The target is a DUF4287 domain-containing protein from an unclassified Sphingopyxis: MMSFQAYLNNVEAKTGKSADELKAIAIDAGLADATGLAPGVKPGAVIDWLKRDFDLGHGHAMSIVAYIKGKRS

The starting binder is an antibody Fv: VH: QVQLKQSGAELVRPGASVKLSCKASGYDFNDYFHNWLKKRPGQGLEWIARILLFFDIIYYNENFKDKATLTAEKSSSNVYMQLSSLTSEDSAVYFCAREEFIEGVNRYKGLDVWGTGTTVTVSS VL: DIVMTQSQKFMSTSGGDRVSITCKTSQNVKNSLAWFQQKPGQSPKLLIYSASIRHTGVSDRFTGSGSGTEFIFTISYAQSEDLADYFCHQYNPTTQTFGAGTKLELK

Folding the sequences together gives this model.
Amino acid sequence: MMSFQAYLNNVEAKTGKSADELKAIAIDAGLADATGLAPGVKPGAVIDWLKRDFDLGHGHAMSIVAYIKGKRS
Amino acid sequence: QVQLKQSGAELVRPGASVKLSCKASGYDFNDYFHNWLKKRPGQGLEWIARILLFFDIIYYNENFKDKATLTAEKSSSNVYMQLSSLTSEDSAVYFCAREEFIEGVNRYKGLDVWGTGTTVTVSS
Amino acid sequence: DIVMTQSQKFMSTSGGDRVSITCKTSQNVKNSLAWFQQKPGQSPKLLIYSASIRHTGVSDRFTGSGSGTEFIFTISYAQSEDLADYFCHQYNPTTQTFGAGTKLELK
């Protein structure tokens, strides 16, 4: 399995957006806040949104959910 | 050599809780999804939840969010599922199964390695 | 949830015949569809994933086809060891669902 940073680098290459930018978009969409997923929002909903709107594969979408939840390494 | 070993059968009373275990061997446990599934006679399989430790992500089927809780112990390569507030509807065989994960533009693979199942019987 | 429909609960074989099982999904799952075999008292065995890719060690008598919402699983010539339950499984959204199964029996 690739490193966590490699996942984030691939996400940026695929979407043109950094993990920070995708988190900001998720916050604007009501899916997240500064500390994690918004209340009542499930990881699956965010993953499906990332796959649908940003054309990410499942693993890359999961890396962004992990980033939103605070994973950095 | 790749295998999932599940804990033994459980006979429990209504209202109790039970904790089932699934031990992985022969592979890096953190790099795979581990799923829990329910099978009752005459019914299809029901997916309960899955966990991927690499990303610290747990997905629950909405129908099981108040019934099942997944945890894991990295040092022993164990995944656990606790079932709470047991009723006769919880009597079933419970399987754990791993799900291979492929990176990049890779697609999900199916559930390729299964445990032998743990029978839970809830008796009044 | 994505509903998985296997329209035939039972199918019969005399041996040596071609058997086809259909799985319809309530939403587009692209190619994220697997087929399993389960015999009594055993855990399920993965046969086909990604709609059409045989899992390692699975006989080429087993094939899968389709995409989107309609999928077909085929046994090219059925043998006595193929008597089992067969069910489809979707894994495209983050929740997973299973077909109720089709039992292959002797005529």

Binder residues are marked HC (heavy chain) or LC (light chain), and unmarked residues belong to the target. Numbering is sequential along each chain.

The site is mostly helical. It brings together the target's N-terminus (Met1 to Tyr7), a patch around Pro43 and Ile47, and the stretch from Gly57 to Lys71. All structures and binding outcomes here are computed predictions, and none has been measured.

## Variant 1

Problem: HC Phe55, in CDR-H2, lies against Phe4, Tyr7, Met62, Ser63, Ala66 and Lys71. What does HC Phe55 to Ile do to the strength of the complex?

Solution: It is predicted to weaken it greatly. No reliable pose emerges. A shorter, branched side chain probably cannot fill the ring's largely hydrophobic pocket.

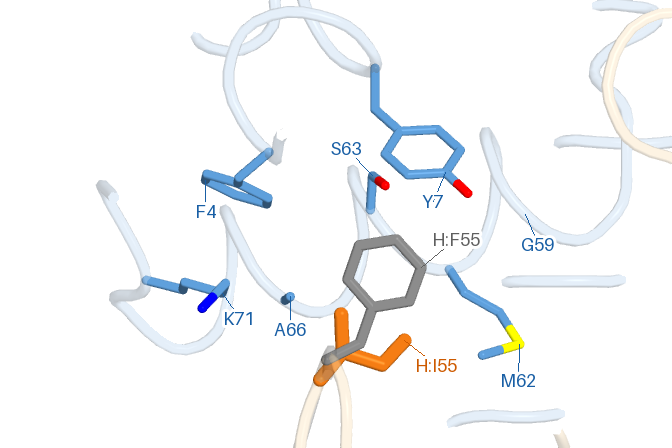
HC Phe55 to Ile near Phe4, Tyr7 and Met62, with the old side chain gray, the new one orange and target residues blue. Only one of the repeated predictions is pictured each time, with dashes for its possible hydrogen bonds; a bond that most other predictions lack is treated as absent in the text.

## Variant 2

Problem: HC Phe54 touches Met1, Phe4 and Tyr7, and its backbone hydrogen-bonds to Lys71. Is the HC Phe54 to Gly variant a stronger binder?

Solution: No, it is predicted to be far weaker, with no dependable placement. Glycine removes the ring's packing surface and may loosen the loop.

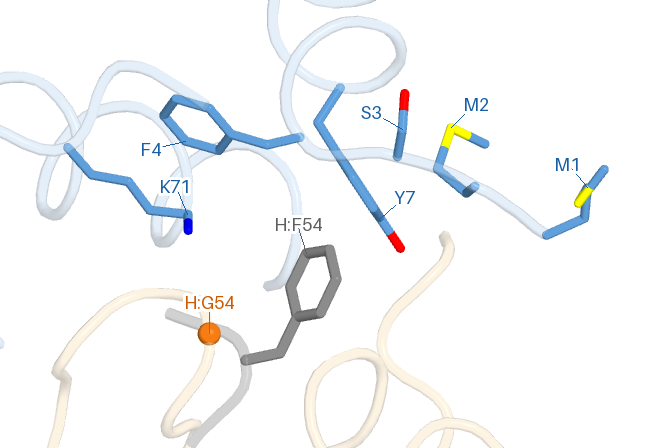
HC Phe54 to Gly near Met1, Phe4, Tyr7 and Lys71.

## Variant 3

Problem: HC Phe101, in CDR-H3, contacts Met1, Tyr7, Gly59 and Met62. Is binding better after HC Phe101 to Val, or not?

Solution: Not better; predicted binding is about unchanged. Valine only grazes Met62, and HC Tyr59 loses that contact, so the ring appears dispensable. The mutation is not kept.

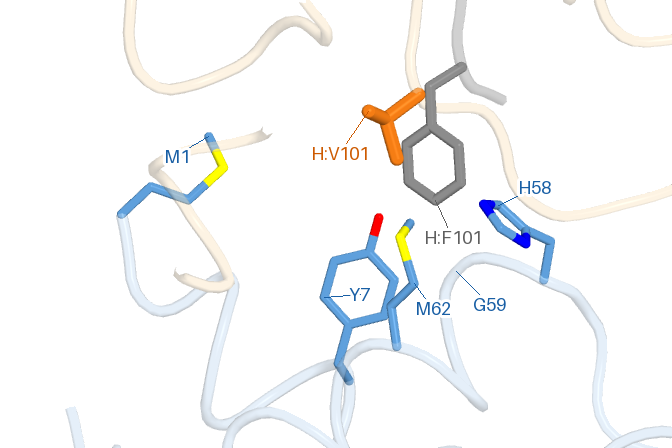
HC Phe101 to Val near Tyr7, Gly59 and Met62.

## Variant 4

Problem: HC Phe55 fills its pocket, while HC Tyr59 touches Pro43, Ile47, His58 and Met62 and hydrogen-bonds to His58. How does binding respond to HC Phe55 to Trp with HC Tyr59 to Asp?

Solution: Predicted binding is severely impaired, and the pose is uncertain. Tryptophan may be too bulky, or aspartate's charge may suit its mostly nonpolar surroundings poorly.

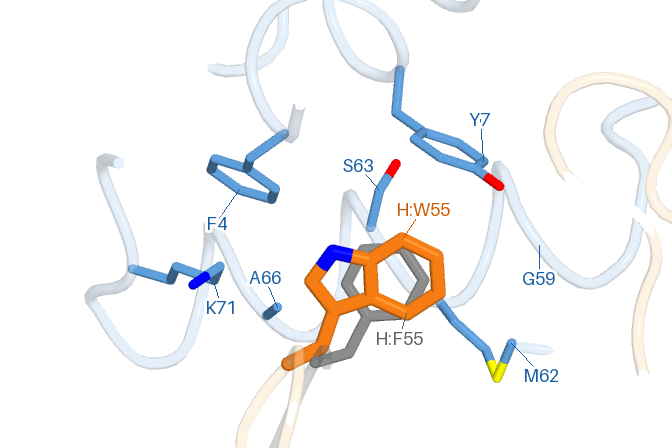
HC Phe55 to Trp near Phe4, Tyr7, Met62 and Ala66.

## Variant 5

Problem: HC Glu103 rests against Met2 and Tyr7. What does HC Glu103 to Asp do to the strength of the complex?

Solution: Nothing notable is predicted, so glutamate stays. The shorter acid leaves Met2 but touches and hydrogen-bonds to Tyr7, while HC Tyr59 loses Met62. These changes may roughly cancel.

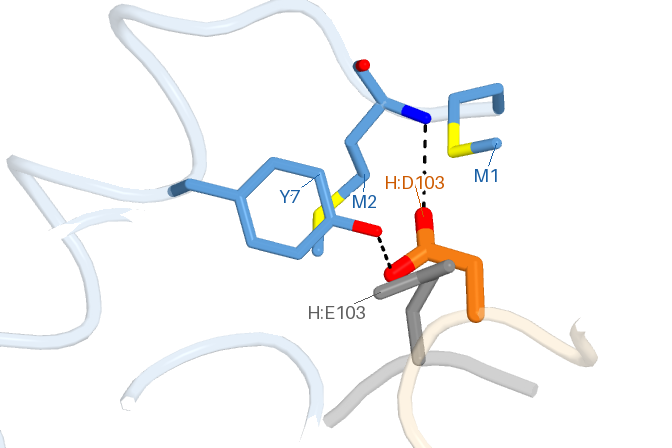
HC Glu103 to Asp near Met1, Met2 and Tyr7.

## Variant 6

Problem: HC Phe54 and HC Phe101 both touch Met1 and Tyr7. Do HC Phe54 to Thr and HC Phe101 to Met together make a stronger binder?

Solution: No, the prediction is a weaker one, without a trustworthy pose. Since HC position 101 tolerates valine, losing the HC Phe54 ring is the likelier cause, though it is not isolated here.

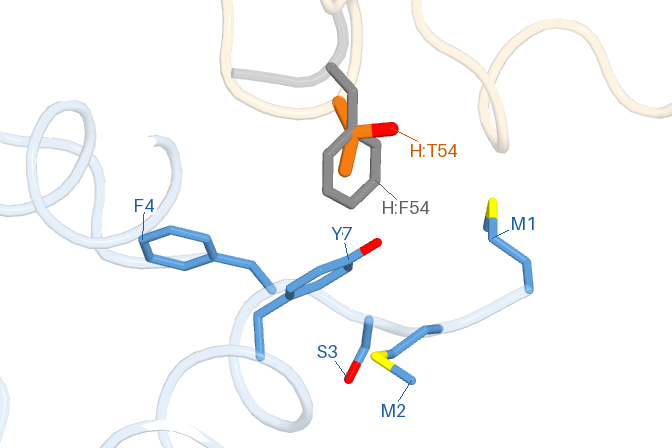
HC Phe54 to Thr near Met1, Phe4 and Tyr7.

## Variant 7

Problem: HC Phe54 sits against Met1, Phe4 and Tyr7, while HC Gly104 has no lasting target contact. Is binding better after HC Phe54 to Tyr with HC Gly104 to Lys, or not?

Solution: Better, yes, by prediction, and this variant replaces the start as the running best. Tyrosine retains Met1 and Tyr7 and adds hydrogen bonds to the backbone of Met2 and Phe4. HC Asn106 gains one to the His58 backbone. The hydroxyl plausibly secures the N-terminus, although the lysine, despite finding no regular partner, may contribute.

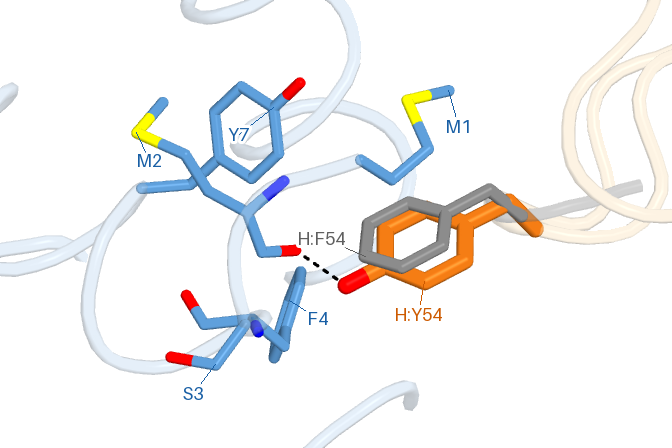
HC Phe54 to Tyr near Met1, Met2, Phe4 and Tyr7.

## Variant 8

Problem: HC Tyr54 hydrogen-bonds to the target's N-terminal backbone, beside HC Phe55 in its pocket. What is the binding outcome of HC Tyr54 to Phe with HC Phe55 to Leu?

Solution: Sharply impaired binding is predicted, with no convincing pose. The hydroxyl is gone, and leucine may replace the pocket's flat ring poorly, as isoleucine seems to.

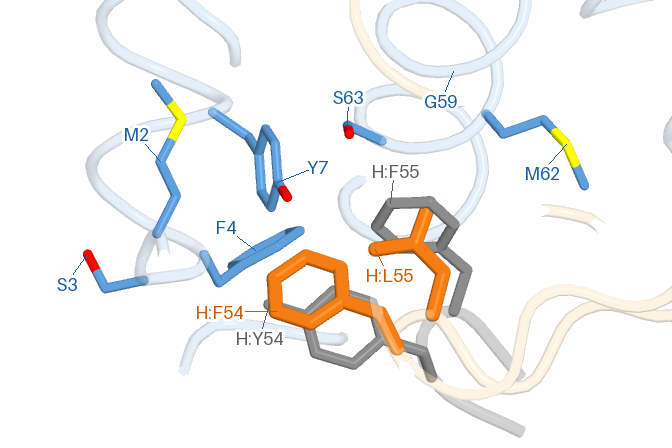
HC Tyr54 to Phe and HC Phe55 to Leu near Met2, Phe4, Tyr7 and Met62.

## Variant 9

Problem: In the running best, HC Phe101 and LC Pro93 both touch His58. What do HC Phe101 to Gln and LC Pro93 to Tyr do to the complex?

Solution: They are predicted to weaken it. Glutamine hydrogen-bonds to Tyr7, the new tyrosine makes no consistent contact, and HC Phe33 and HC Arg50 take up His58. Losses elsewhere may outweigh this: HC Asp31 leaves Met1, and the bonds from HC Tyr54 to Met2 and HC Asp56 to Lys69 disappear.

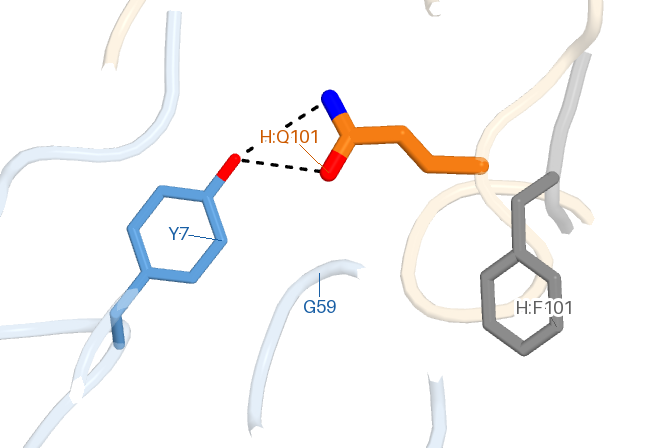
HC Phe101 to Gln near Tyr7 and Gly59, with the old binder laid onto the new pose.

## Variant 10

Problem: HC Leu52 touches Met1 and Met62, and HC Ile57 touches Pro43, Met62 and Val65. Is a variant combining HC Leu52 to Tyr and HC Ile57 to Ala a stronger binder?

Solution: No, it is predicted to be much weaker and cannot be placed reliably. Tyrosine may crowd Met62, while alanine may leave a gap.

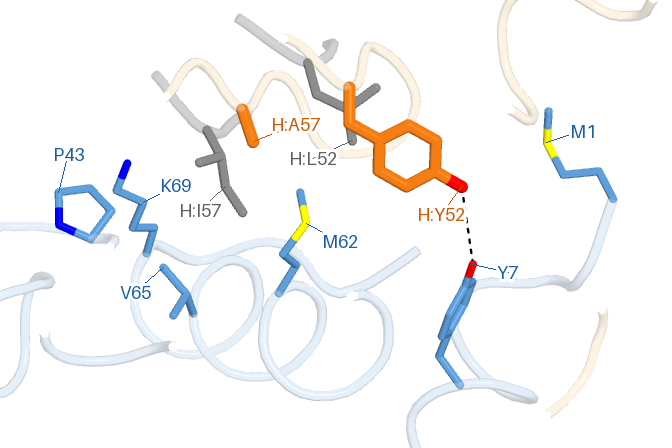
HC Leu52 to Tyr and HC Ile57 to Ala near Met1, Pro43, Met62 and Val65.

## Variant 11

Problem: HC Asn106 hydrogen-bonds to the His58 backbone. Is binding better after HC Asn106 to Tyr, or not?

Solution: Not; it is predicted to be worse. Tyrosine gives up that bond and leans on His60. HC Tyr59 gains contact with His58, and HC Phe101 with Gly59 and Met62, but a small polar group beside the backbone seems more valuable.

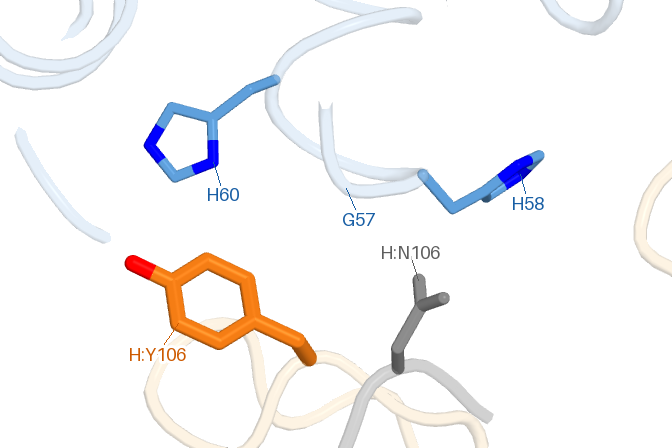
HC Asn106 to Tyr near Gly57, His58 and His60.

## Variant 12

Problem: HC Tyr54 holds the N-terminus, and HC Phe55 occupies the neighbouring pocket. How would you characterise binding after HC Tyr54 to Asn with HC Phe55 to Tyr?

Solution: Modelled binding is heavily impaired, and the pose is unresolved. Asparagine sacrifices aromatic packing, and the pocket may not accommodate a hydroxyl.

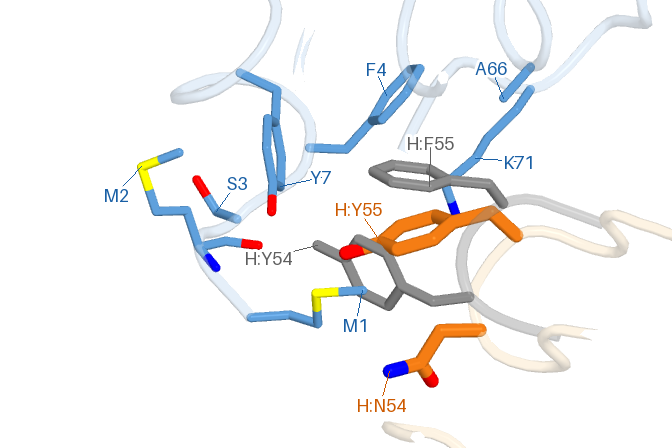
HC Tyr54 to Asn and HC Phe55 to Tyr near Phe4, Tyr7 and Ala66, with the variant laid onto the earlier pose.

## Variant 13

Problem: HC Leu52 contacts Met1 and Met62. What does HC Leu52 to Ala do to the strength of the complex?

Solution: It is predicted to strengthen it greatly, giving a new running best. Alanine still touches Met62, while HC Phe33 gains Met1, HC Ile57 gains Ala66 and HC Tyr59 regains Met62. Less bulk probably lets these neighbours settle closer, outweighing lost hydrogen bonds to Lys69 and His58 and a lost contact with His60.

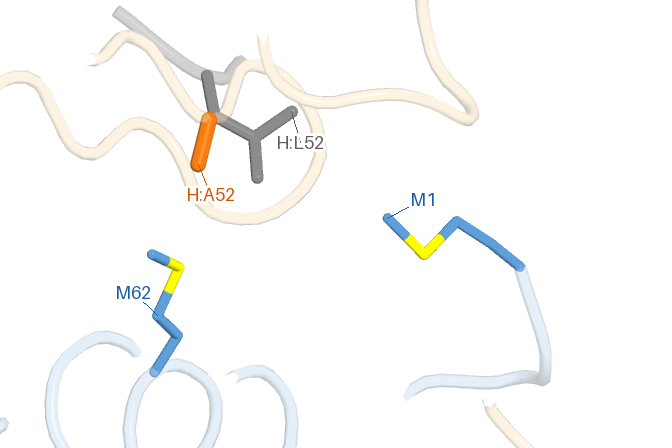
HC Leu52 to Ala near Met1 and Met62.

## Variant 14

Problem: HC Glu103 now hydrogen-bonds to Tyr7 and the backbone of Met1 and Met2. HC Asn106 bonds to the backbone of Gly57, Gly59 and His60, and to the His60 side chain. Do HC Glu103 to Arg and HC Asn106 to Tyr make a stronger binder?

Solution: No, a far weaker one is predicted, in a different pose. Arginine finds no stable partner, and tyrosine moves to the target's Ile25, Ala29, Trp49, Asp53 and Phe54. Reversed charge and added bulk likely disrupt the polar network.

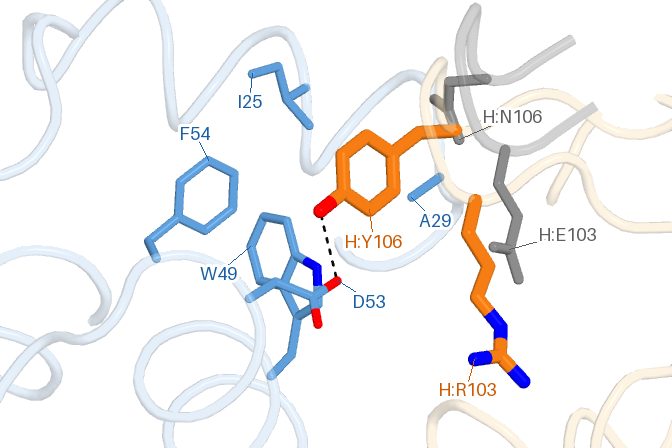
HC Glu103 to Arg and HC Asn106 to Tyr with target Ile25, Trp49 and Asp53, the old binder laid onto the new pose.

## Variant 15

Problem: HC Ile57 touches Pro43, Met62, Val65 and Ala66, and HC Asn106 bonds to Gly57, Gly59 and His60. Is binding better after HC Ile57 to Leu with HC Asn106 to Asp, or not?

Solution: Better, yes, as computed, and both mutations are kept. Leucine contacts Met62, Val65 and Lys69, and aspartate preserves asparagine's bonds, although LC Thr94 loses one to the Gly44 backbone. A negative charge may suit the backbone NH groups where the target's helix begins, but either mutation could supply the gain.

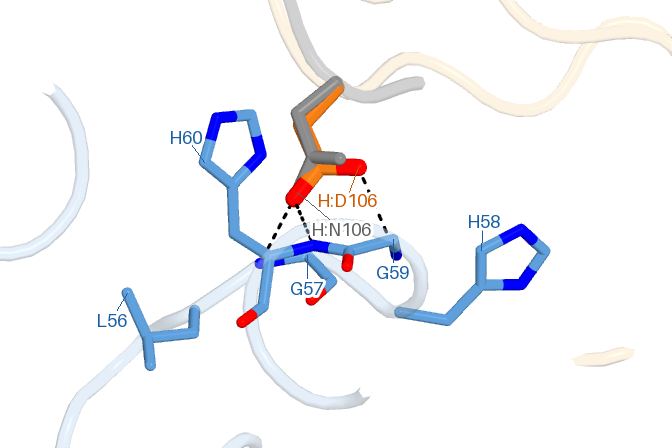
HC Asn106 to Asp near Gly57, Gly59 and His60.

## What the target wants

Variant 15 is the best overall and is predicted to bind far better than the start, with a confidently modelled interface. It carries HC Leu52 to Ala, HC Phe54 to Tyr, HC Ile57 to Leu, HC Gly104 to Lys and HC Asn106 to Asp.

Its sequence is: VH: QVQLKQSGAELVRPGASVKLSCKASGYDFNDYFHNWLKKRPGQGLEWIARIALYFDLIYYNENFKDKATLTAEKSSSNVYMQLSSLTSEDSAVYFCAREEFIEKVDRYKGLDVWGTGTTVTVSS VL: DIVMTQSQKFMSTSGGDRVSITCKTSQNVKNSLAWFQQKPGQSPKLLIYSASIRHTGVSDRFTGSGSGTEFIFTISYAQSEDLADYFCHQYNPTTQTFGAGTKLELK

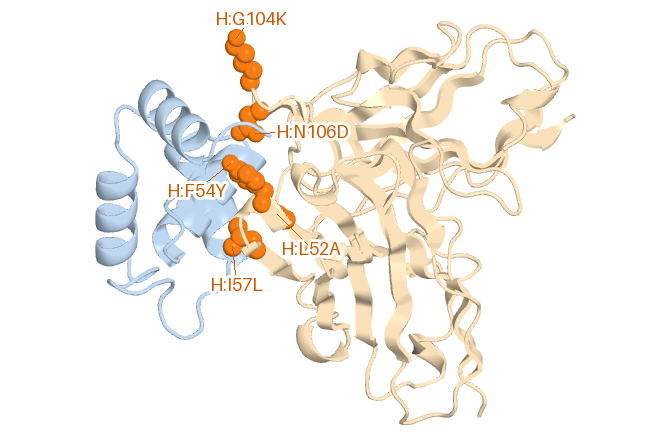
The final complex, with the target pale blue, the binder pale orange and side chains that differ from the start as orange spheres.

The predictions favour an aromatic core in CDR-H2, with HC Phe55 in the pocket lined by Phe4, Tyr7, Met62 and Ala66, and HC Tyr54 bonding to the N-terminal backbone. Around Met62 they favour a small HC Ala52 alongside the larger HC Leu57 and HC Tyr59.

At the edges they favour polar groups: an acid at HC position 103 facing the N-terminus, and a compact hydrogen-bond acceptor at HC position 106 facing Gly57 to His60. LC Asn92 and LC Thr94 add modelled bonds to Lys51 and Asp48, though their importance is untested.

The predictions argue against replacing HC Phe55, removing the ring at HC position 54 or putting tyrosine at HC position 106. Less certainly, because the evidence comes from paired mutations, they also disfavour a bulky ring at HC position 52, an acid at HC position 59 and a positive charge at HC position 103.